# Designing a minibinder for a HicB-like antitoxin

The target is a bacterial HicB-like antitoxin domain-containing protein.

Target sequence: MNIPILYEKIIEKDFPEGYYYAHIPTLNLTTHGLGIEGAKSAAGDLIRLWLDEKTANNEPVNLNEEYLFSTIKM

Starting binder: GPPAVPIYNLNAIVALEDEDGNRLRIIITELIRLSDDEDLEEVAKAALLRALREVPEVADHIDDILDALDDDVTLRVDPDSGTVSVRLRVRLR

This is the structural model for those sequences.
Amino acid sequence: MNIPILYEKIIEKDFPEGYYYAHIPTLNLTTHGLGIEGAKSAAGDLIRLWLDEKTANNEPVNLNEEYLFSTIKM
Amino acid sequence: GPPAVPIYNLNAIVALEDEDGNRLRIIITELIRLSDDEDLEEVAKAALLRALREVPEVADHIDDILDALDDDVTLRVDPDSGTVSVRLRVRLR
């Protein structure tokens, strides 16, 4: 099972250098971590936590939704 | 010894349920910094509480949240990611 993750470098003065957001668009979740590797690992932990919450409430999770990425020039 | 990383990623899900079975889920993600003499679990709970106080939907439920932090919190540390995962279930009066 593959869940898409989008990374965004955090450039806020209050945040430590080298951190990234990890956005999980199919689940509408976001977390962060040190570097791409740290952000990916934190995203994996958040996804697990969220799936466990849904399972505890007998709620379905649809992970088969298509996710497409593109850009537009302005 | 252990990694000299005083910073953890906090990933938290707070699930509030009222007497009618209505549910509200709040996701809190933050950085937490751990000083030499601090306990990670206590710092993570404090950070979560501070974040929840800023959420308007839970302002009237802080006492219930405090009770849940004492009784119904699940906390796990992933040493590979430096992440503290918290699951808190709050029953509303």

Nobody has measured binding here: all the structures and effects below come from a model's predictions.

## The margins of the interface and the first strand

The first mutant is S81→A. In the starting binder, our initial reference, S81 sits in a loop, resting against the target's S41 and hydrogen bonding to its D45. Introducing S81→A keeps the predicted affinity about where it was. Alanine only grazes S41 and has no hydroxyl to offer D45, and a backbone hydrogen bond from the binder's E30 to the target's H32 also disappears. Neither bond seems essential, and the reference stays.

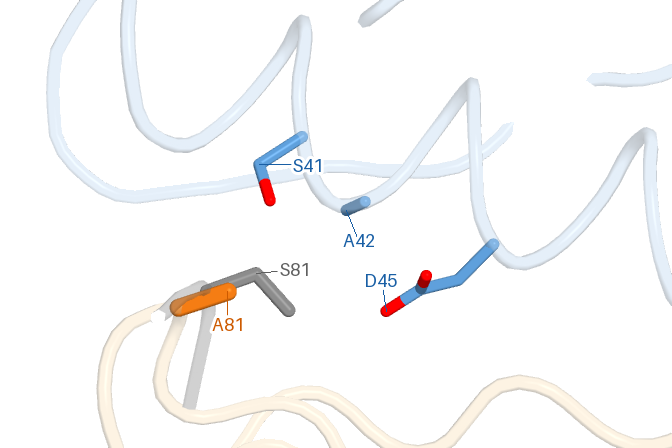
S81→A near the target's S41, A42 and D45, with the old side chain in gray, the new one in orange and target residues in blue. Throughout, dashed lines are the polar contacts of just the one model drawn; the text follows the consensus of the predictions, so the two can differ.

L31, on the binder's second strand, lies against the target's F15, P16, Y19 and H32. The L31→F variant's computed affinity is essentially maintained. The ring keeps F15 and H32 and reaches the target's I10, while the binder's I7 settles against F15 and Y19 and its I13 leaves the target's L49. This looks like an even trade of nonpolar contacts, so leucine remains.

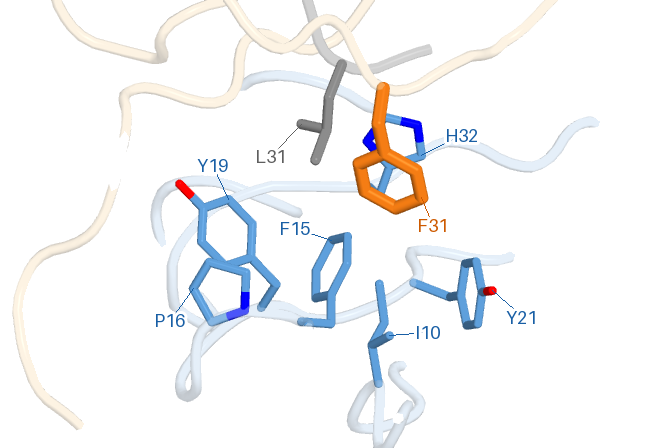
L31→F with the target's I10, F15, P16, Y19, Y21 and H32.

A12, on the binder's first strand, only brushes the target's L49. With A12→K, the binder is predicted to bind far less strongly. The model finds no convincing placement on the target, so there are no new contacts to read. Side chains alternate sides along a strand, and positions 11 and 13 face the target, so the long, charged lysine may be forced into the binder's own interior.

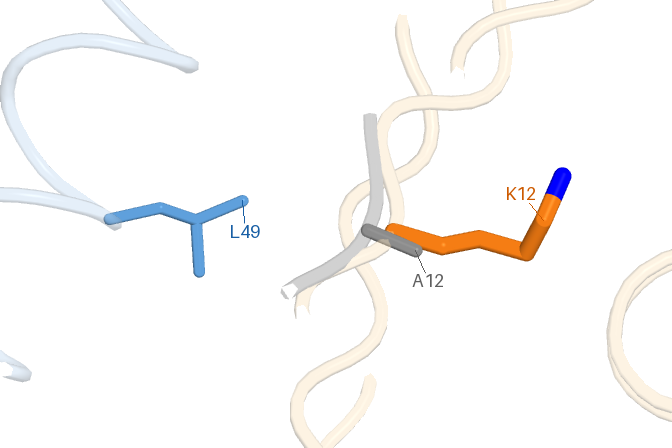
A12→K and the target's L49.

Next comes a pair, R23→P and L31→D. The binder's R23 forms a salt bridge with the target's E59 and a hydrogen bond with N57, while L31 covers the patch around F15. Introducing both mutations lowers the predicted affinity sharply. Proline still touches N57 but makes neither polar bond, and aspartate retains only F15. Proline can disrupt a strand, and a charge is a poor match for a nonpolar patch, so either or both could be responsible.

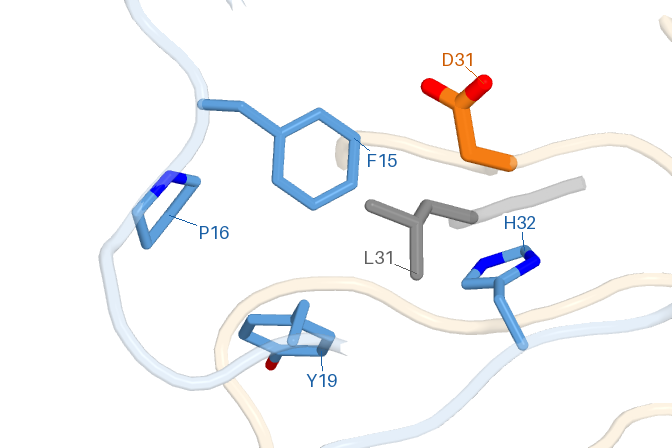
L31→D with the target's F15, P16, Y19 and H32.

R76→A shortens a residue on the binder's third strand that makes glancing contact with the target's D45 and R48. This variant's modelled affinity holds roughly steady. Alanine has no lasting contact with the target, and the binder's E30 again loses its backbone bond. The arginine probably contributes little, but removing it offers no advantage, and the reference is unchanged.

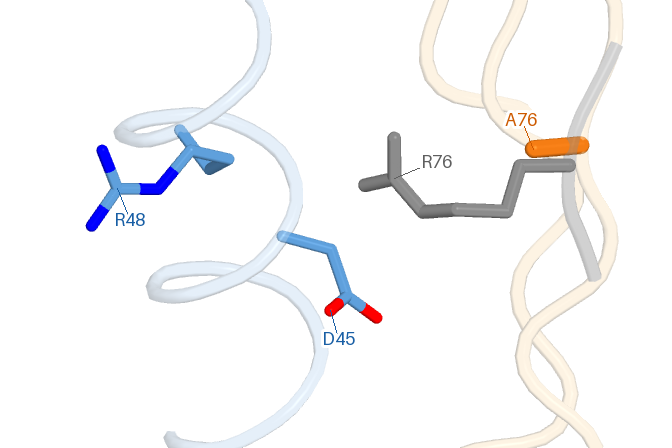
R76→A beside the target's D45 and R48.

Back at the binder's A12, with its faint touch on the target's L49, the mutation is now A12→L. This mutant is expected to bind much less strongly. Leucine makes no consistent target contact, though the binder's D78 gains a hydrogen bond to the target's S41. The contacts don't explain the drop. Since lysine and leucine both fare badly, size is a likelier cause than charge: the binder's fold may have little room here.

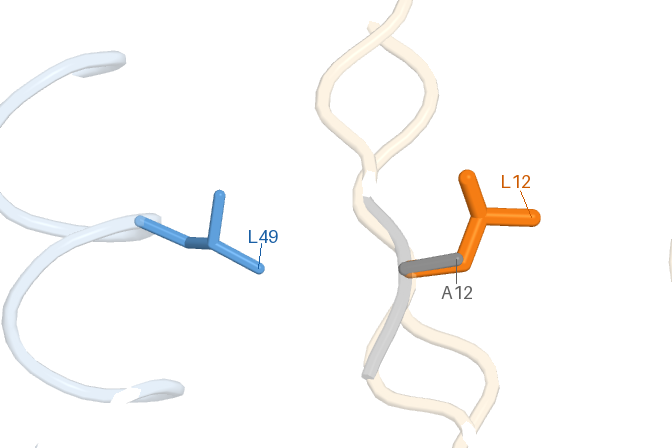
A12→L and the target's L49.

## The face of the sheet and its flanks

I27, in the middle of the binder's second strand, nestles against the target's L29 and W50. Introducing I27→M greatly lowers the predicted affinity. Methionine touches the same residues, so the contacts alone give no reason. One possibility is that isoleucine, which is β-branched and well suited to strands, holds this hydrophobic spot in shape better than a flexible chain can.

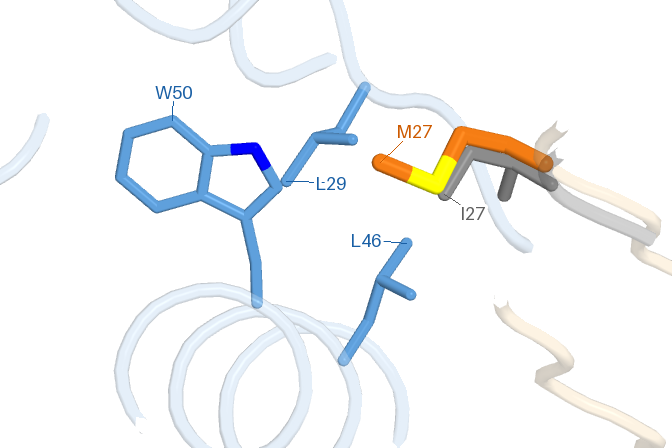
I27→M among the target's L29, L46 and W50.

R87→M and R89→M together remove charges from the binder's fourth strand. Both arginines form salt bridges with the target's E53; R87 also leans on L49, and R89 hydrogen bonds to N57. The double mutant's computed affinity is about the same as the reference's. M87 lies along the target's L49, D52 and E53, and M89 meets A56. The new packing may compensate, or the salt bridges may be worth little in water. The arginines stay.

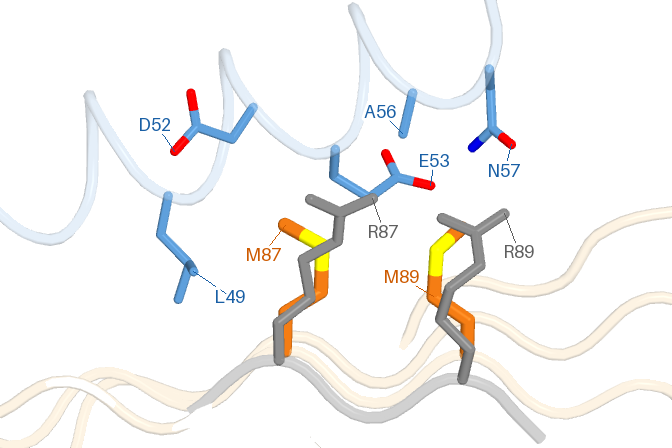
R87→M and R89→M with the target's L49, D52, E53, A56 and N57.

The binder's I7, on the first strand, skims the target's P16 and Y19. Edited by I7→Q, the binder is predicted to bind about as strongly as before. Glutamine hydrogen bonds to Y19, while the binder's L31 loses touch with the target's H32. This peripheral position seems to accept polar and nonpolar side chains alike, and the mutation is not carried forward.

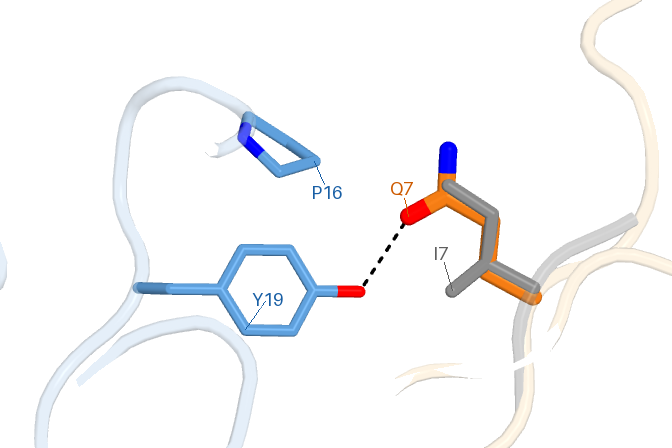
I7→Q next to the target's P16 and Y19.

Now I27→M is combined with T29→Y. The binder's I27 contacts the target's L29 and W50, and its T29 rests on T31 while hydrogen bonding to the backbone of T30. Introducing the pair lowers the modelled affinity. Methionine keeps only L29, and tyrosine gives up the hydrogen bond but spreads across the target's Y21, T30, T31 and H32. The loss is milder than with I27→M alone, so the ring's broad contact may offset some of it.

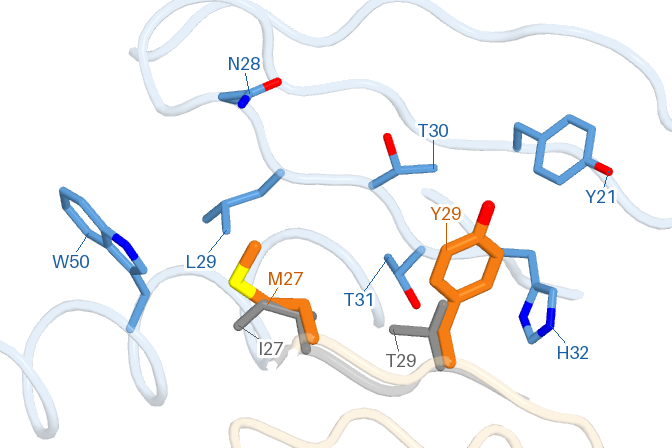
T29→Y and I27→M with the target's Y21, N28, L29, T30, T31, H32 and W50.

R25→Y changes a second-strand residue that makes salt bridges with the target's E53 and E59, though it also sits near the positively charged K54. The variant's predicted affinity decreases. Tyrosine lies against the target's W50, E53, K54 and E59 and hydrogen bonds to N57 and E59, and the binder's I13 reaches L46. Extensive as these contacts are, they apparently cannot replace a positive charge between the glutamates.

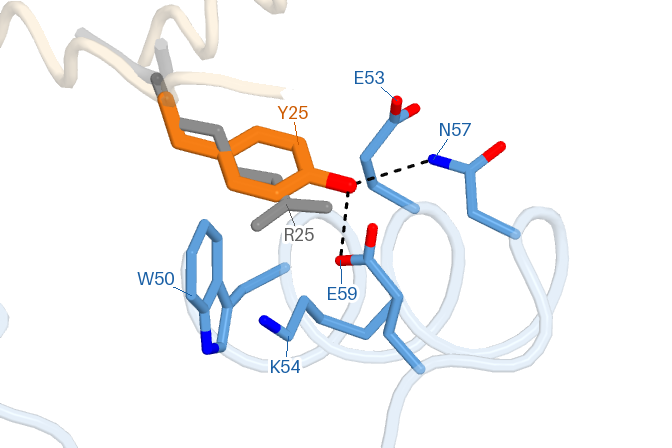
R25→Y among the target's W50, E53, K54, N57 and E59.

## Around the target's H32 and D45

T29→V replaces the hydroxyl that links the binder's T29 to the backbone of the target's T30, on a side chain that also touches T31. This mutant is expected to bind about as strongly as the reference. Valine contacts T31 and H32, and both the bond to T30 and the binder's E30 backbone bond are gone. With nearly the same shape as threonine, valine probably fills the space well enough. The starting binder remains the reference.

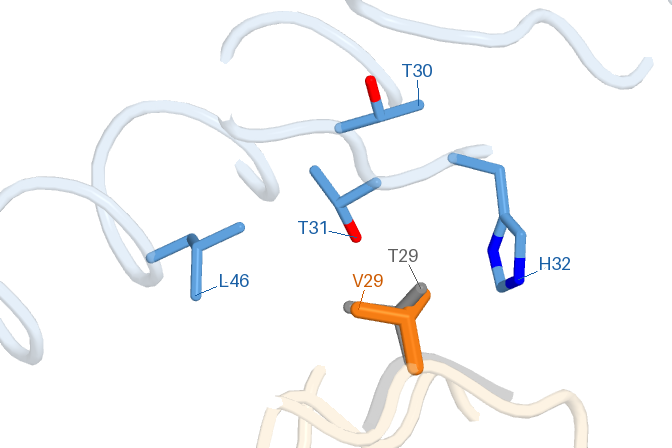
T29→V with the target's T30, T31, H32 and L46.

N9→T and E30→V both involve the target's H32. The binder's N9 rests against it from the first strand, and E30 makes a backbone hydrogen bond to it from the second. Introducing these mutations raises the predicted affinity, and this mutant becomes the reference. T9 keeps the packing and hydrogen bonds to both the side chain and the backbone of H32, while V30 scarcely reaches it. The binder's R33 also gains a hydrogen bond to the backbone of the target's D14. The bonds from T9 are an attractive explanation, but both new residues favor strands, and neither was tried alone.

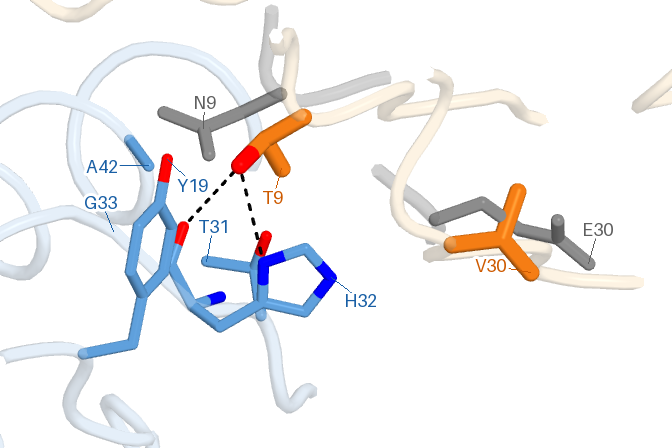
N9→T and E30→V near the target's Y19, T31, H32, G33 and A42.

In this reference, T83 on the binder's fourth strand hydrogen bonds to the target's D45. The T83→I variant's computed affinity increases, so it takes over as the reference, with T9 and V30 retained. Isoleucine lies across the target's S41, A42 and D45. The binder's N11 now hydrogen bonds to D45, its I27 and T29 reach the target's L46, and its D78 no longer sits close to the like-charged D45. The larger nonpolar side chain probably seats the sheet better on the helix, while D45 still has a polar partner.

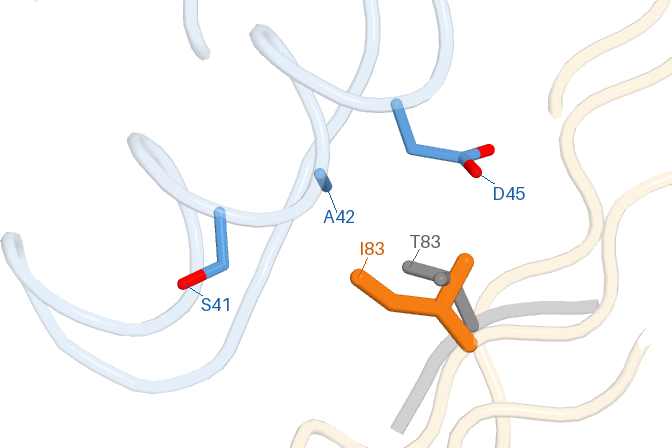
T83→I with the target's S41, A42 and D45.

## The sheet's edges and center

L31→E is paired with R76→H. The binder's L31 now covers the target's F15, P16 and Y19, while R76 has no persistent target contact. With these mutations, the binder is predicted to bind less strongly. Glutamate keeps F15 and P16 but loses Y19, and histidine stays clear of the target. The binder's R33 picks up P16, but its T9 loses a bond to H32, I13 leaves E53 and T29 leaves L46. Since R76→A made little difference earlier, the charge at position 31 is the likelier cause, though it is not isolated here.

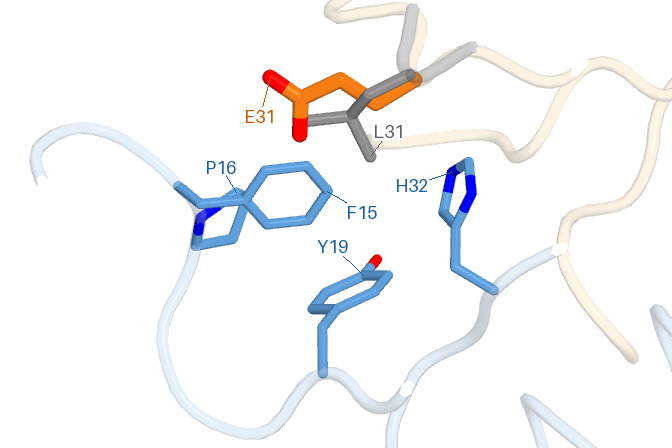
L31→E with the target's F15, P16, Y19 and H32.

I32→L and D78→N alter the binder's second and third strands, at positions that have no regular contact with the target in the reference. Introducing them leaves the modelled affinity roughly unchanged. Neither replacement engages the target, while the binder's R33 gains contact with the target's P16 and its T29 loses L46. These conservative changes seem too peripheral to matter much, and they are not kept.

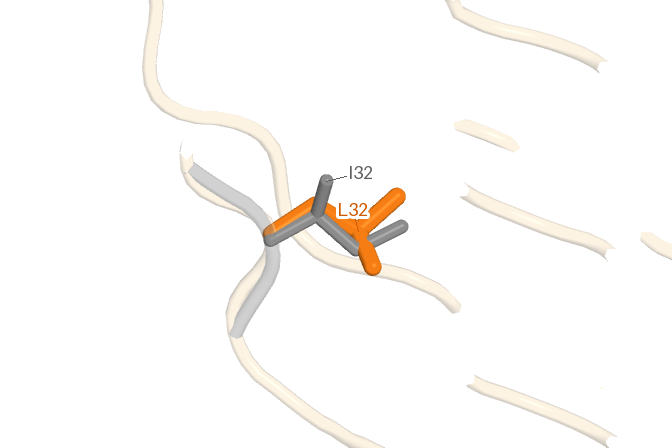
I32→L, with no target residue close enough to be drawn.

The binder's N11, on the first strand, hydrogen bonds to the target's T31, D45 and the backbone of A42, and rests on L46. The N11→W variant's predicted affinity falls steeply. The binder docks differently, with tryptophan against the target's L46, L49 and W50 and the asparagine's hydrogen bonds gone. The bulky ring probably cannot fit where a small amide linked the target's strand and helix.

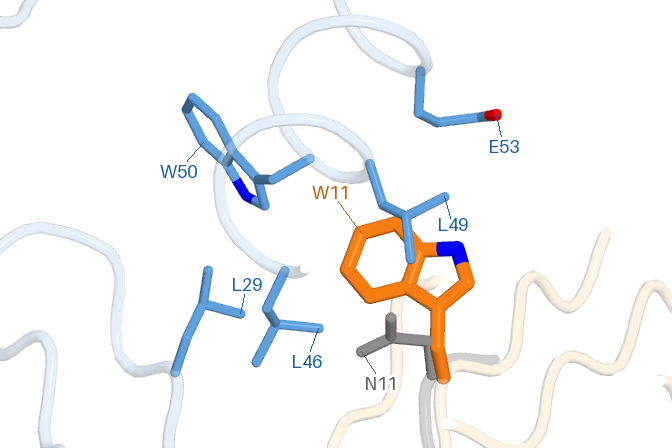
N11→W with the target's L29, L46, L49, W50 and E53, the old binder overlaid on the new pose.

## What this target wants

The best design carries N9→T, E30→V and T83→I. It is predicted to bind far better than the starting binder, and its modelled interface is confident.

Final binder: GPPAVPIYTLNAIVALEDEDGNRLRIIITVLIRLSDDEDLEEVAKAALLRALREVPEVADHIDDILDALDDDVTLRVDPDSGIVSVRLRVRLR

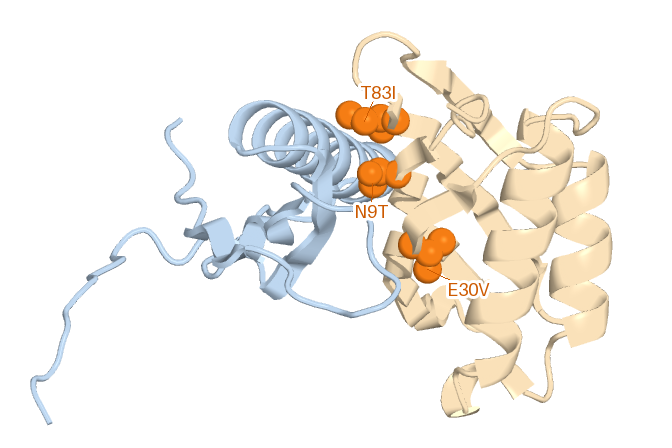
The whole final complex, with the target in pale blue, the binder in pale orange and the side chains that differ from the start as orange spheres.

The predictions favor a sheet that combines well-fitted nonpolar side chains with compact hydrogen bonders. In the binder's center, that means asparagine at 11 to connect the target's T31, A42 and D45, and isoleucine at 27 against L29 and L46. Isoleucine at 83 suits the helix surface around S41 and A42. Threonine at 9, bonded to the target's H32, is favored together with valine at 30.

At one end, the target's F15, P16 and Y19 appear to want a hydrophobic residue at binder position 31, with leucine and phenylalanine about equal. At the other, its E53 and E59 favor arginine over tyrosine at 25. The binder's R23 also pairs with E59, although its own contribution was never isolated. Binder positions 7, 29, 76, 81, 87 and 89 tolerate at least some change.

The predictions argue against enlarging the binder's A12, putting a bulky ring at 11, using methionine at 27 or removing the charge at 25. Acidic residues at 31 and proline at 23 also look risky, though they appeared only in double mutants.